A patch of nonpolar side chains bordered by carboxylates poses a double problem: a binder must cover the greasy surface while accommodating charges that are costly to remove from water. The target here, a carrier domain-containing protein from Pseudomonadota, presented such a site, mostly on helices, and the binder was a nanobody.

Target sequence: MQEFYEGLAEILEVAPETIKPELTLEEEQWDSMAIISCVALIDEVYGQLISGSSLTGCKTVADIQNLISKSM

Starting nanobody: EVQLVESGGGLVQPGGSLTLSCAASGFTFSSSQMGWYRQAPGKKRELVAGIDSSGSITYMDSVKGRFTISRDNAKNSVYLQMNSLRAEDTAVYYCATFNRISGRWRLVWGQGTLVTVSS

Here is the predicted structure of the unmutated complex.
């Protein structure tokens, strides 16, 4: 969990403590590079392969976490 | 240490071409995601093109058909071929990667290379 938050904070270029479920994924931050980086992050941290197309539809951090939970 | 060094920027007329290069070191390049970003004066940085470790490629809409991203894992390099350049392509272009480096996830940027498209 902490490793995922730290990696996502790096992707979004925000402080790790701002990562919480209600944080919105702004279009200018949630670009194609951020999405493929997040795919790599989830695979490394959780061993799960989430499609980039699924992540494209995420609006908040909670949406990402729900996709991870469903793939477990 | 991780380094990304961009080169190939310069002054070019509209309709012209440039090839940008990014030489990478200090991490496992073949498993990395690489991207080219640009930032024009007074604007936010935007993704131009991305390429993942499998060779899968994404472009922003305004550059599709004009720009080509490629990678050469043997030379630890990523390239951006820019054709049919327009004034609005004027920006500092940055190479970037997201990778696990020394046990930490890191987003690393190069120093940037200036592209000026002007008549």
């Amino acid at each position: 969990m902490q490793e995922f938050y730290e990696g996502l904070a790096e992707i979004l270029e925000v402080a790790p403590e701002t990562i919480k479920p209600e944080l919105t994924l702004e279009e200018e931050q949630w670009d194609s590079m951020a999405i493929i980086s997040c795919v790599a992050l989830i695979d490394e941290v959780y061993g799960q392969l989430i499609s980039g197309s699924s992540l494209t539809g995420c609006k908040t951090v909670a949406d990402i976490q729900n996709l991870i939970s469903k793939s477990m | 240490e991780v380094q990304l060094v961009e080169s190939g920027g310069g002054l070019v007329q509209p309709g012209g071409s440039l090839t940008l290069s990014c030489a990478a070191s200090g991490f496992t390049f073949s498993s990395s995601q690489m991207g080219w970003y640009r930032q024009a004066p007074g604007k936010k940085r935007e993704l131009v093109a991305g390429i993942d470790s499998s060779g899968s490629i994404t472009y922003m809409d305004s550059v599709k058909g004009r720009f080509t991203i490629s990678r050469d894992n043997a030379k630890n390099s990523v390239y951006l071929q820019m054709n049919s350049l327009r004034a609005e392509d004027t920006a500092v272009y940055y190479c970037a990667t997201f990778n696990r480096i020394s046990g930490r996830w890191r987003l690393v940027w190069g120093q940037g290379t200036l592209v000026t498209v002007s008549s």

Residues were numbered sequentially along each chain, not by an antibody scheme. All structures and binding effects were computed rather than measured, and may be mistaken.

The first design combined T58Q and F98N. The binder's Thr58, in CDR2, lay against the target's Ser32, while Phe98, in CDR3, covered the target's Gly7, Glu10, Ile11 and Ser37. The predicted outcome for engagement was a large loss. No reliable bound structure emerged. Trading a broad ring for a small amide plausibly cost packing, though the two substitutions could not be judged separately.

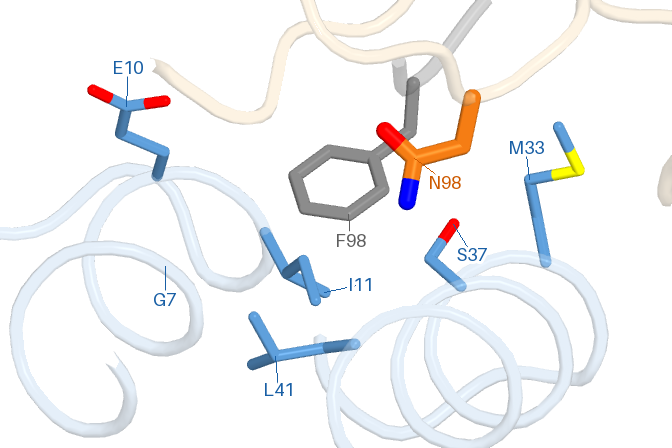
F98N is shown near the target's Gly7, Glu10, Ile11 and Ser37, with the old side chain gray, the new one orange and target residues blue. Dashes in these pictures mark polar contacts in a single prediction; the text counts only contacts that most of the models share.

L107G altered a CDR3 leucine that touched the target's Glu10 and Glu13 and hydrogen-bonded to Glu10 through its backbone. Introducing it gave a decline in predicted binding. The variant could not be placed with confidence. Glycine has no side chain to pack and loosens the backbone, either of which might have contributed.

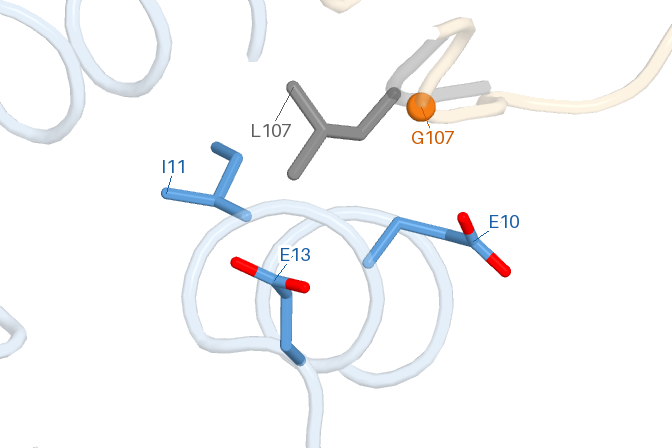
L107G is shown beside the target's Glu10, Ile11 and Glu13.

Trp105, also in CDR3, hydrogen-bonded to the target's Glu3 and rested on its Gly7, Leu41 and Glu44. When W105Y was evaluated, the result was a far looser predicted binder than the running best. Its position on the target was uncertain. Tyrosine probably could not reproduce the indole's combination of breadth and hydrogen-bond geometry.

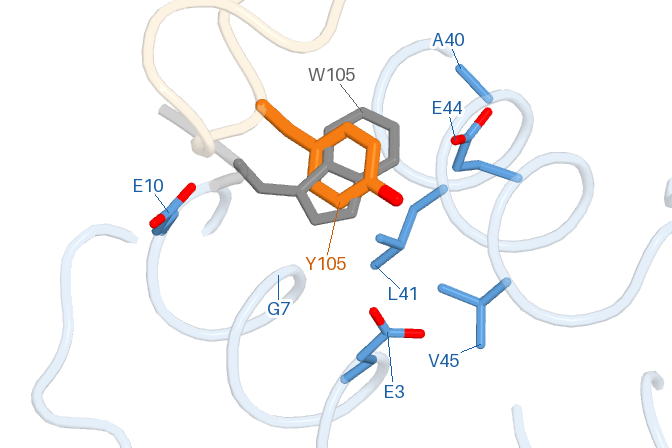
W105Y is shown with the target's Glu3, Gly7, Leu41 and Glu44.

R100Y replaced a CDR3 arginine that formed salt bridges with the target's Glu3 and Glu44. Relative to the running best, it made a roughly equivalent binder in the prediction, and was not kept. Tyr100 only grazed Glu3, and the binder's Phe98 lost contact with the target's Gly7. Arginine's bridges may have been worth little overall, as is common when water competes for the charges.

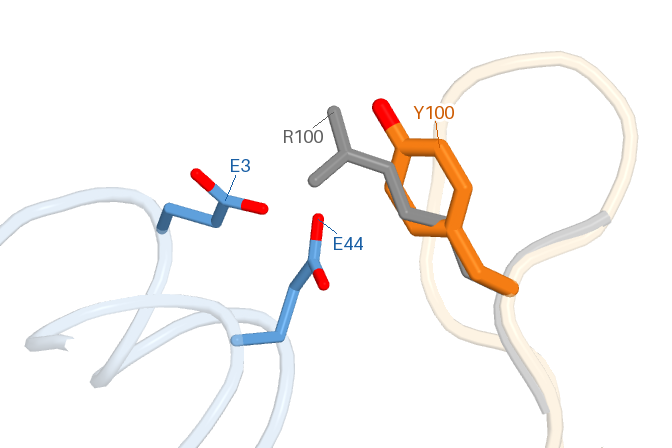
R100Y is shown near the target's Glu3 and Glu44.

Q33V and G35A came together in CDR1, where the binder's Gln33 met the target's Met33 and Ile36, and Gly35 just brushed that methionine. This variant's predicted engagement faded. With no dependable model of the complex, the contacts offered no explanation.

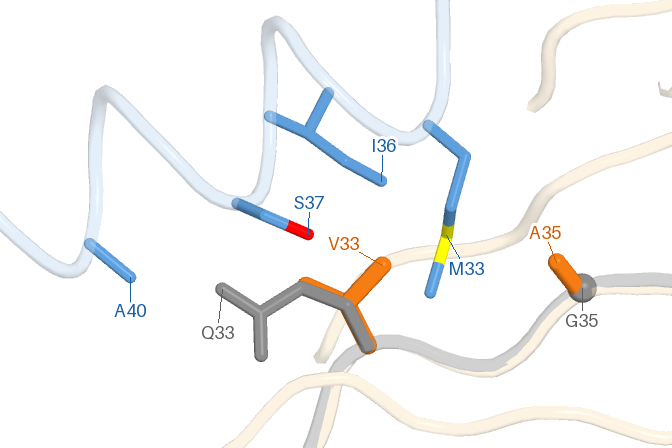
Q33V and G35A are laid onto the earlier design's pose, by the target's Met33, Ile36, Ser37 and Ala40.

S56Y changed a CDR2 serine that had no consistent contact with the target. Following this substitution, the target was predicted to be bound far better than by the running best. Tyr56 settled against the target's Ile36, suggesting that the ring reached nonpolar surface that serine was too short to cover. This design became the running best.

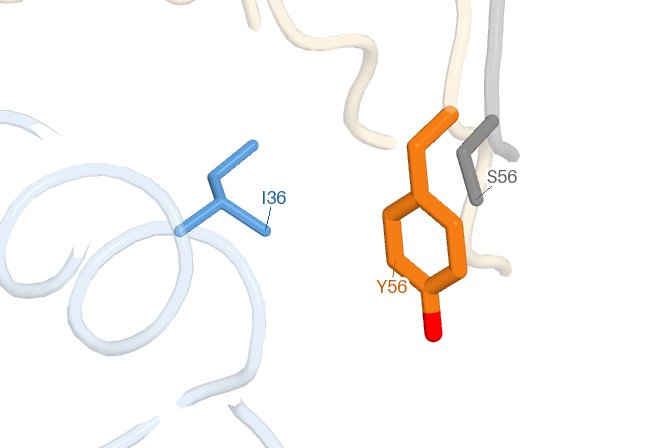
S56Y is shown beside the target's Ile36.

R100K exchanged the binder's arginine, paired with the target's Glu3 and Glu44, for another cation. The computed outcome was an improvement, and the substitution was carried forward. Lys100 kept both salt bridges, while the binder's Gln33 lost contact with the target's Met33. These contacts did not explain the gain, and since tyrosine had been tolerated here, charge alone seemed an incomplete account of the position.

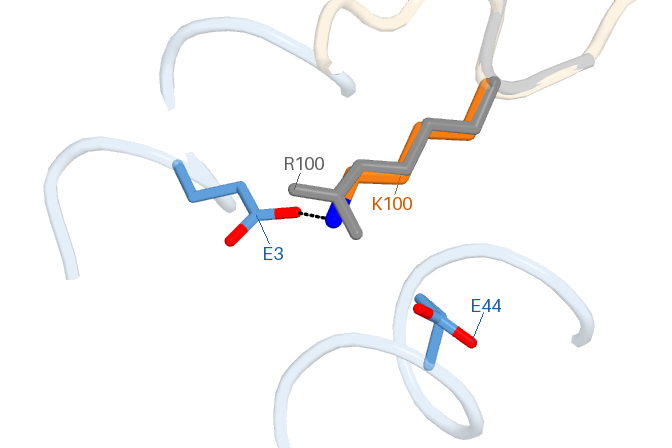
R100K is shown with the target's Glu3 and Glu44.

R106H replaced a CDR3 arginine that only skimmed the target's Glu10. Introducing it brought a steep decline in predicted binding. His106 skimmed Glu10 too, so direct contacts gave no reason. One possibility was that arginine's charge attracted this acidic target from a distance, which a mostly neutral histidine would not.

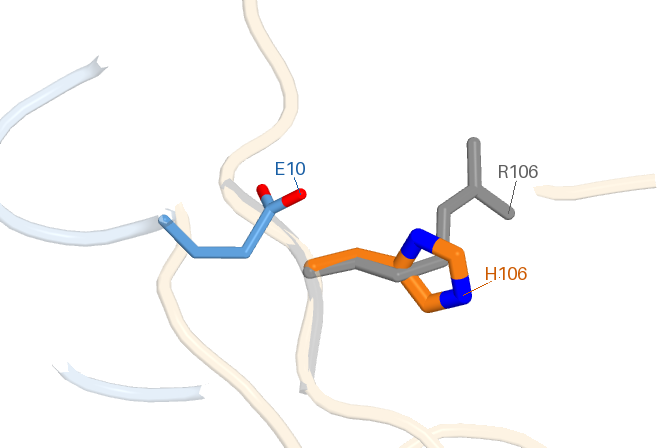
R106H is shown near the target's Glu10.

The next design paired I51V with L107A. The binder's Ile51, in CDR2, scarcely reached the target's Ile36, whereas Leu107 lay along the target's Glu10 and Glu13. On evaluation, this was a far looser predicted binder than the running best. Val51 remained marginal, and Ala107 kept the backbone hydrogen bond but lost the packing. Elsewhere, the binder's Phe98 regained the target's Gly7, Gln33 left the target's Ala40, and Trp109 lost its hydrogen bond to the target's Glu13. Shortening the leucine was a plausible cause, given L107G, although I51V could have contributed.

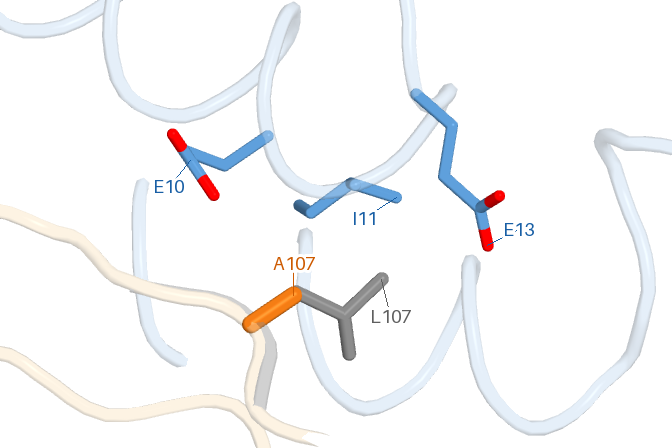
L107A is shown beside the target's Glu10, Ile11 and Glu13.

Y56N and T58I both altered CDR2, where Tyr56 covered the target's Ile36 and Thr58 now hydrogen-bonded to the target's Ser32 as well as touching it. Relative to the running best, the pair made a much poorer predicted binder. Asn56 held no stable contact, and Ile58 touched Ser32 without the hydrogen bond, though the binder's Gln33 regained the target's Met33. Losing the ring probably mattered, in view of S56Y, but the hydroxyl's share was not isolated.

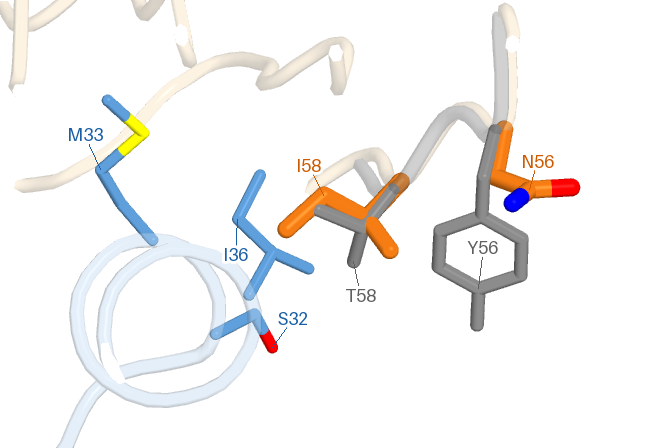
Y56N and T58I are shown with the target's Ser32, Met33 and Ile36.

F98M put a flexible chain in place of the CDR3 ring, which by then sat on the target's Ile11 and Ser37. The variant's modelled engagement fell sharply. It had no trustworthy bound arrangement. Because methionine is also nonpolar, the result suggested that hydrophobicity alone was insufficient here.

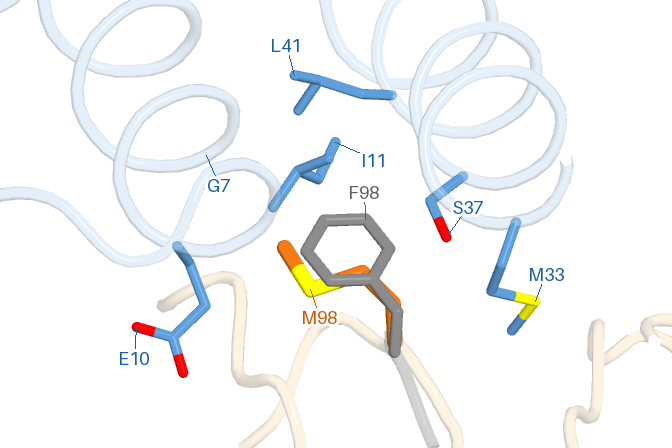
F98M is shown near the target's Glu10, Ile11, Ser37 and Leu41.

G50A and S54R were made together in CDR2. Gly50 had only glancing contact with the target's Ile36, and Ser54 had no regular partner. Following these substitutions, the target was expected to be bound better, and both joined the running best. Ala50 pressed against the target's Met33, and Arg54 formed a salt bridge with the target's Asp43. The binder's Gln33 also recovered Met33, while Thr58 lost its hydrogen bond to the target's Ser32. The added methyl, the new charge pair or both could have supplied the gain.

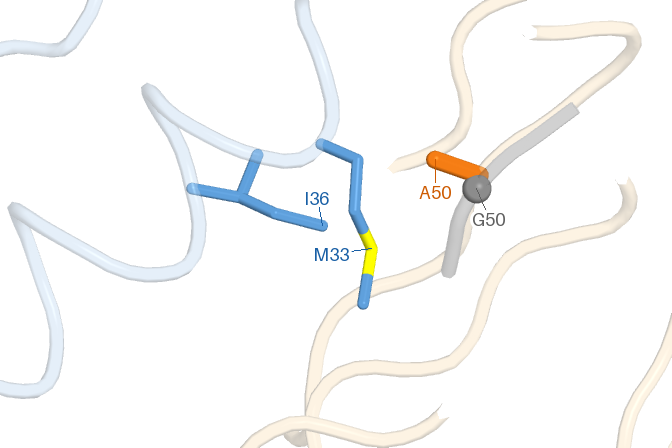
G50A is shown beside the target's Met33 and Ile36.

L107D placed a carboxylate where the binder's leucine met the target's Glu10 and Glu13. The predicted outcome was a large loss of engagement. No convincing complex was obtained. Repulsion from the glutamates probably compounded the removal of leucine's packing.

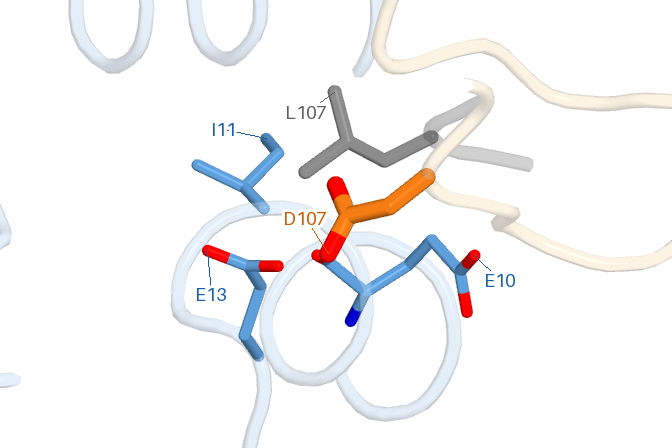
L107D is laid onto the earlier design's pose, near the target's Glu10, Ile11 and Glu13.

F98L substituted a branched aliphatic side chain for the binder's ring, then touching the target's Glu10, Ile11 and Ser37. Introducing it gave a large decline in computed binding. Leu98 retained Ile11 and Ser37 but not Glu10. The binder also lost Tyr56's packing with the target's Ile36, Trp105's packing with its Glu3, and Trp109's hydrogen bond to its Glu13. Such scattered losses suggested that the flat ring helped seat the whole interface.

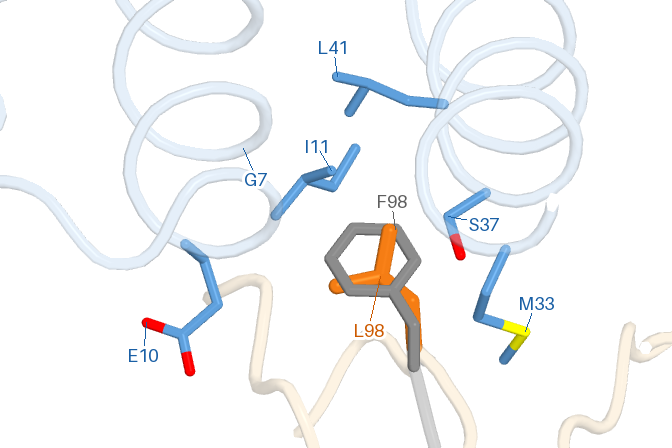
F98L is shown with the target's Glu10, Ile11 and Ser37.

The binder's Gln33 now spanned the target's Met33, Ile36 and Ala40. Q33V was evaluated alone, and gave a looser predicted binder than the running best. Val33 kept Met33 and Ile36 but missed Ala40, and the binder's Asp52 came away from Ile36. Glutamine's longer reach seemed more useful than valine's hydrophobicity.

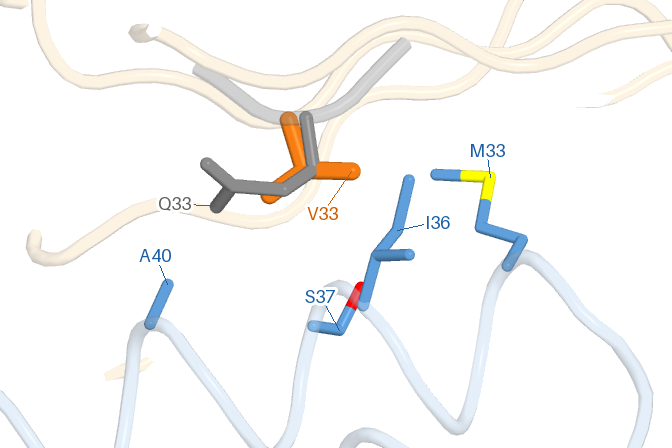
Q33V is shown by the target's Met33, Ile36 and Ala40.

W105F replaced the CDR3 indole that hydrogen-bonded to the target's Glu3 and lay against its Glu3, Gly7, Leu41 and Glu44. Relative to the running best, it made a far poorer binder in the prediction. Phe105 kept that packing and added the target's Val45, and the binder's Lys100 gained packing with Glu44, but the hydrogen bond was gone. Together with W105Y, this pointed to a need for a donor held where tryptophan holds it.

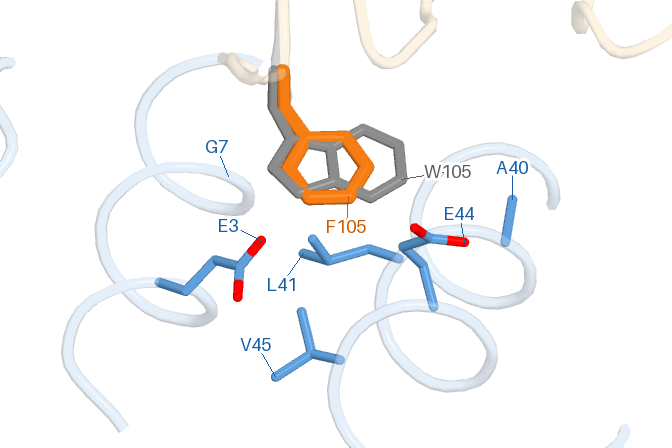
W105F is shown among the target's Glu3, Gly7, Leu41, Glu44 and Val45.

The best design overall carried G50A, S54R, S56Y and R100K. It was predicted to bind far better than the start, with a confidently modelled interface.

Final sequence: EVQLVESGGGLVQPGGSLTLSCAASGFTFSSSQMGWYRQAPGKKRELVAAIDSRGYITYMDSVKGRFTISRDNAKNSVYLQMNSLRAEDTAVYYCATFNKISGRWRLVWGQGTLVTVSS

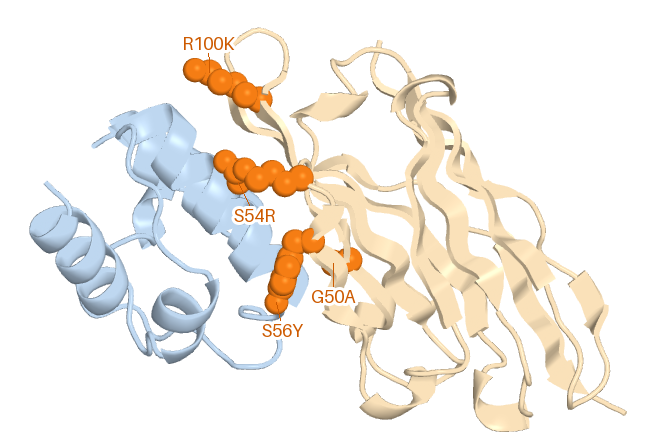
The final complex is shown with the target pale blue, the binder pale orange and the side chains that differ from the start as orange spheres.

The predictions favored a binder anchored by CDR3: phenylalanine at 98 over the target's Ile11 and Ser37, tryptophan at 105 bonded to its Glu3, and leucine at 107 along its Glu10 and Glu13. They preferred arginine to histidine at 106, and lysine to arginine at 100. Around the target's Met33 and Ile36, they favored a long glutamine at binder position 33, tyrosine at 56, and alanine at 50 together with an arginine at 54 that reached the target's Asp43. The binder's framework residues Tyr37, Lys44, Arg45, Leu47 and Trp109 also made contacts, but were never varied. The predictions argued against shrinking the anchors, swapping them for merely similar side chains, or placing an acid beside the target's glutamates.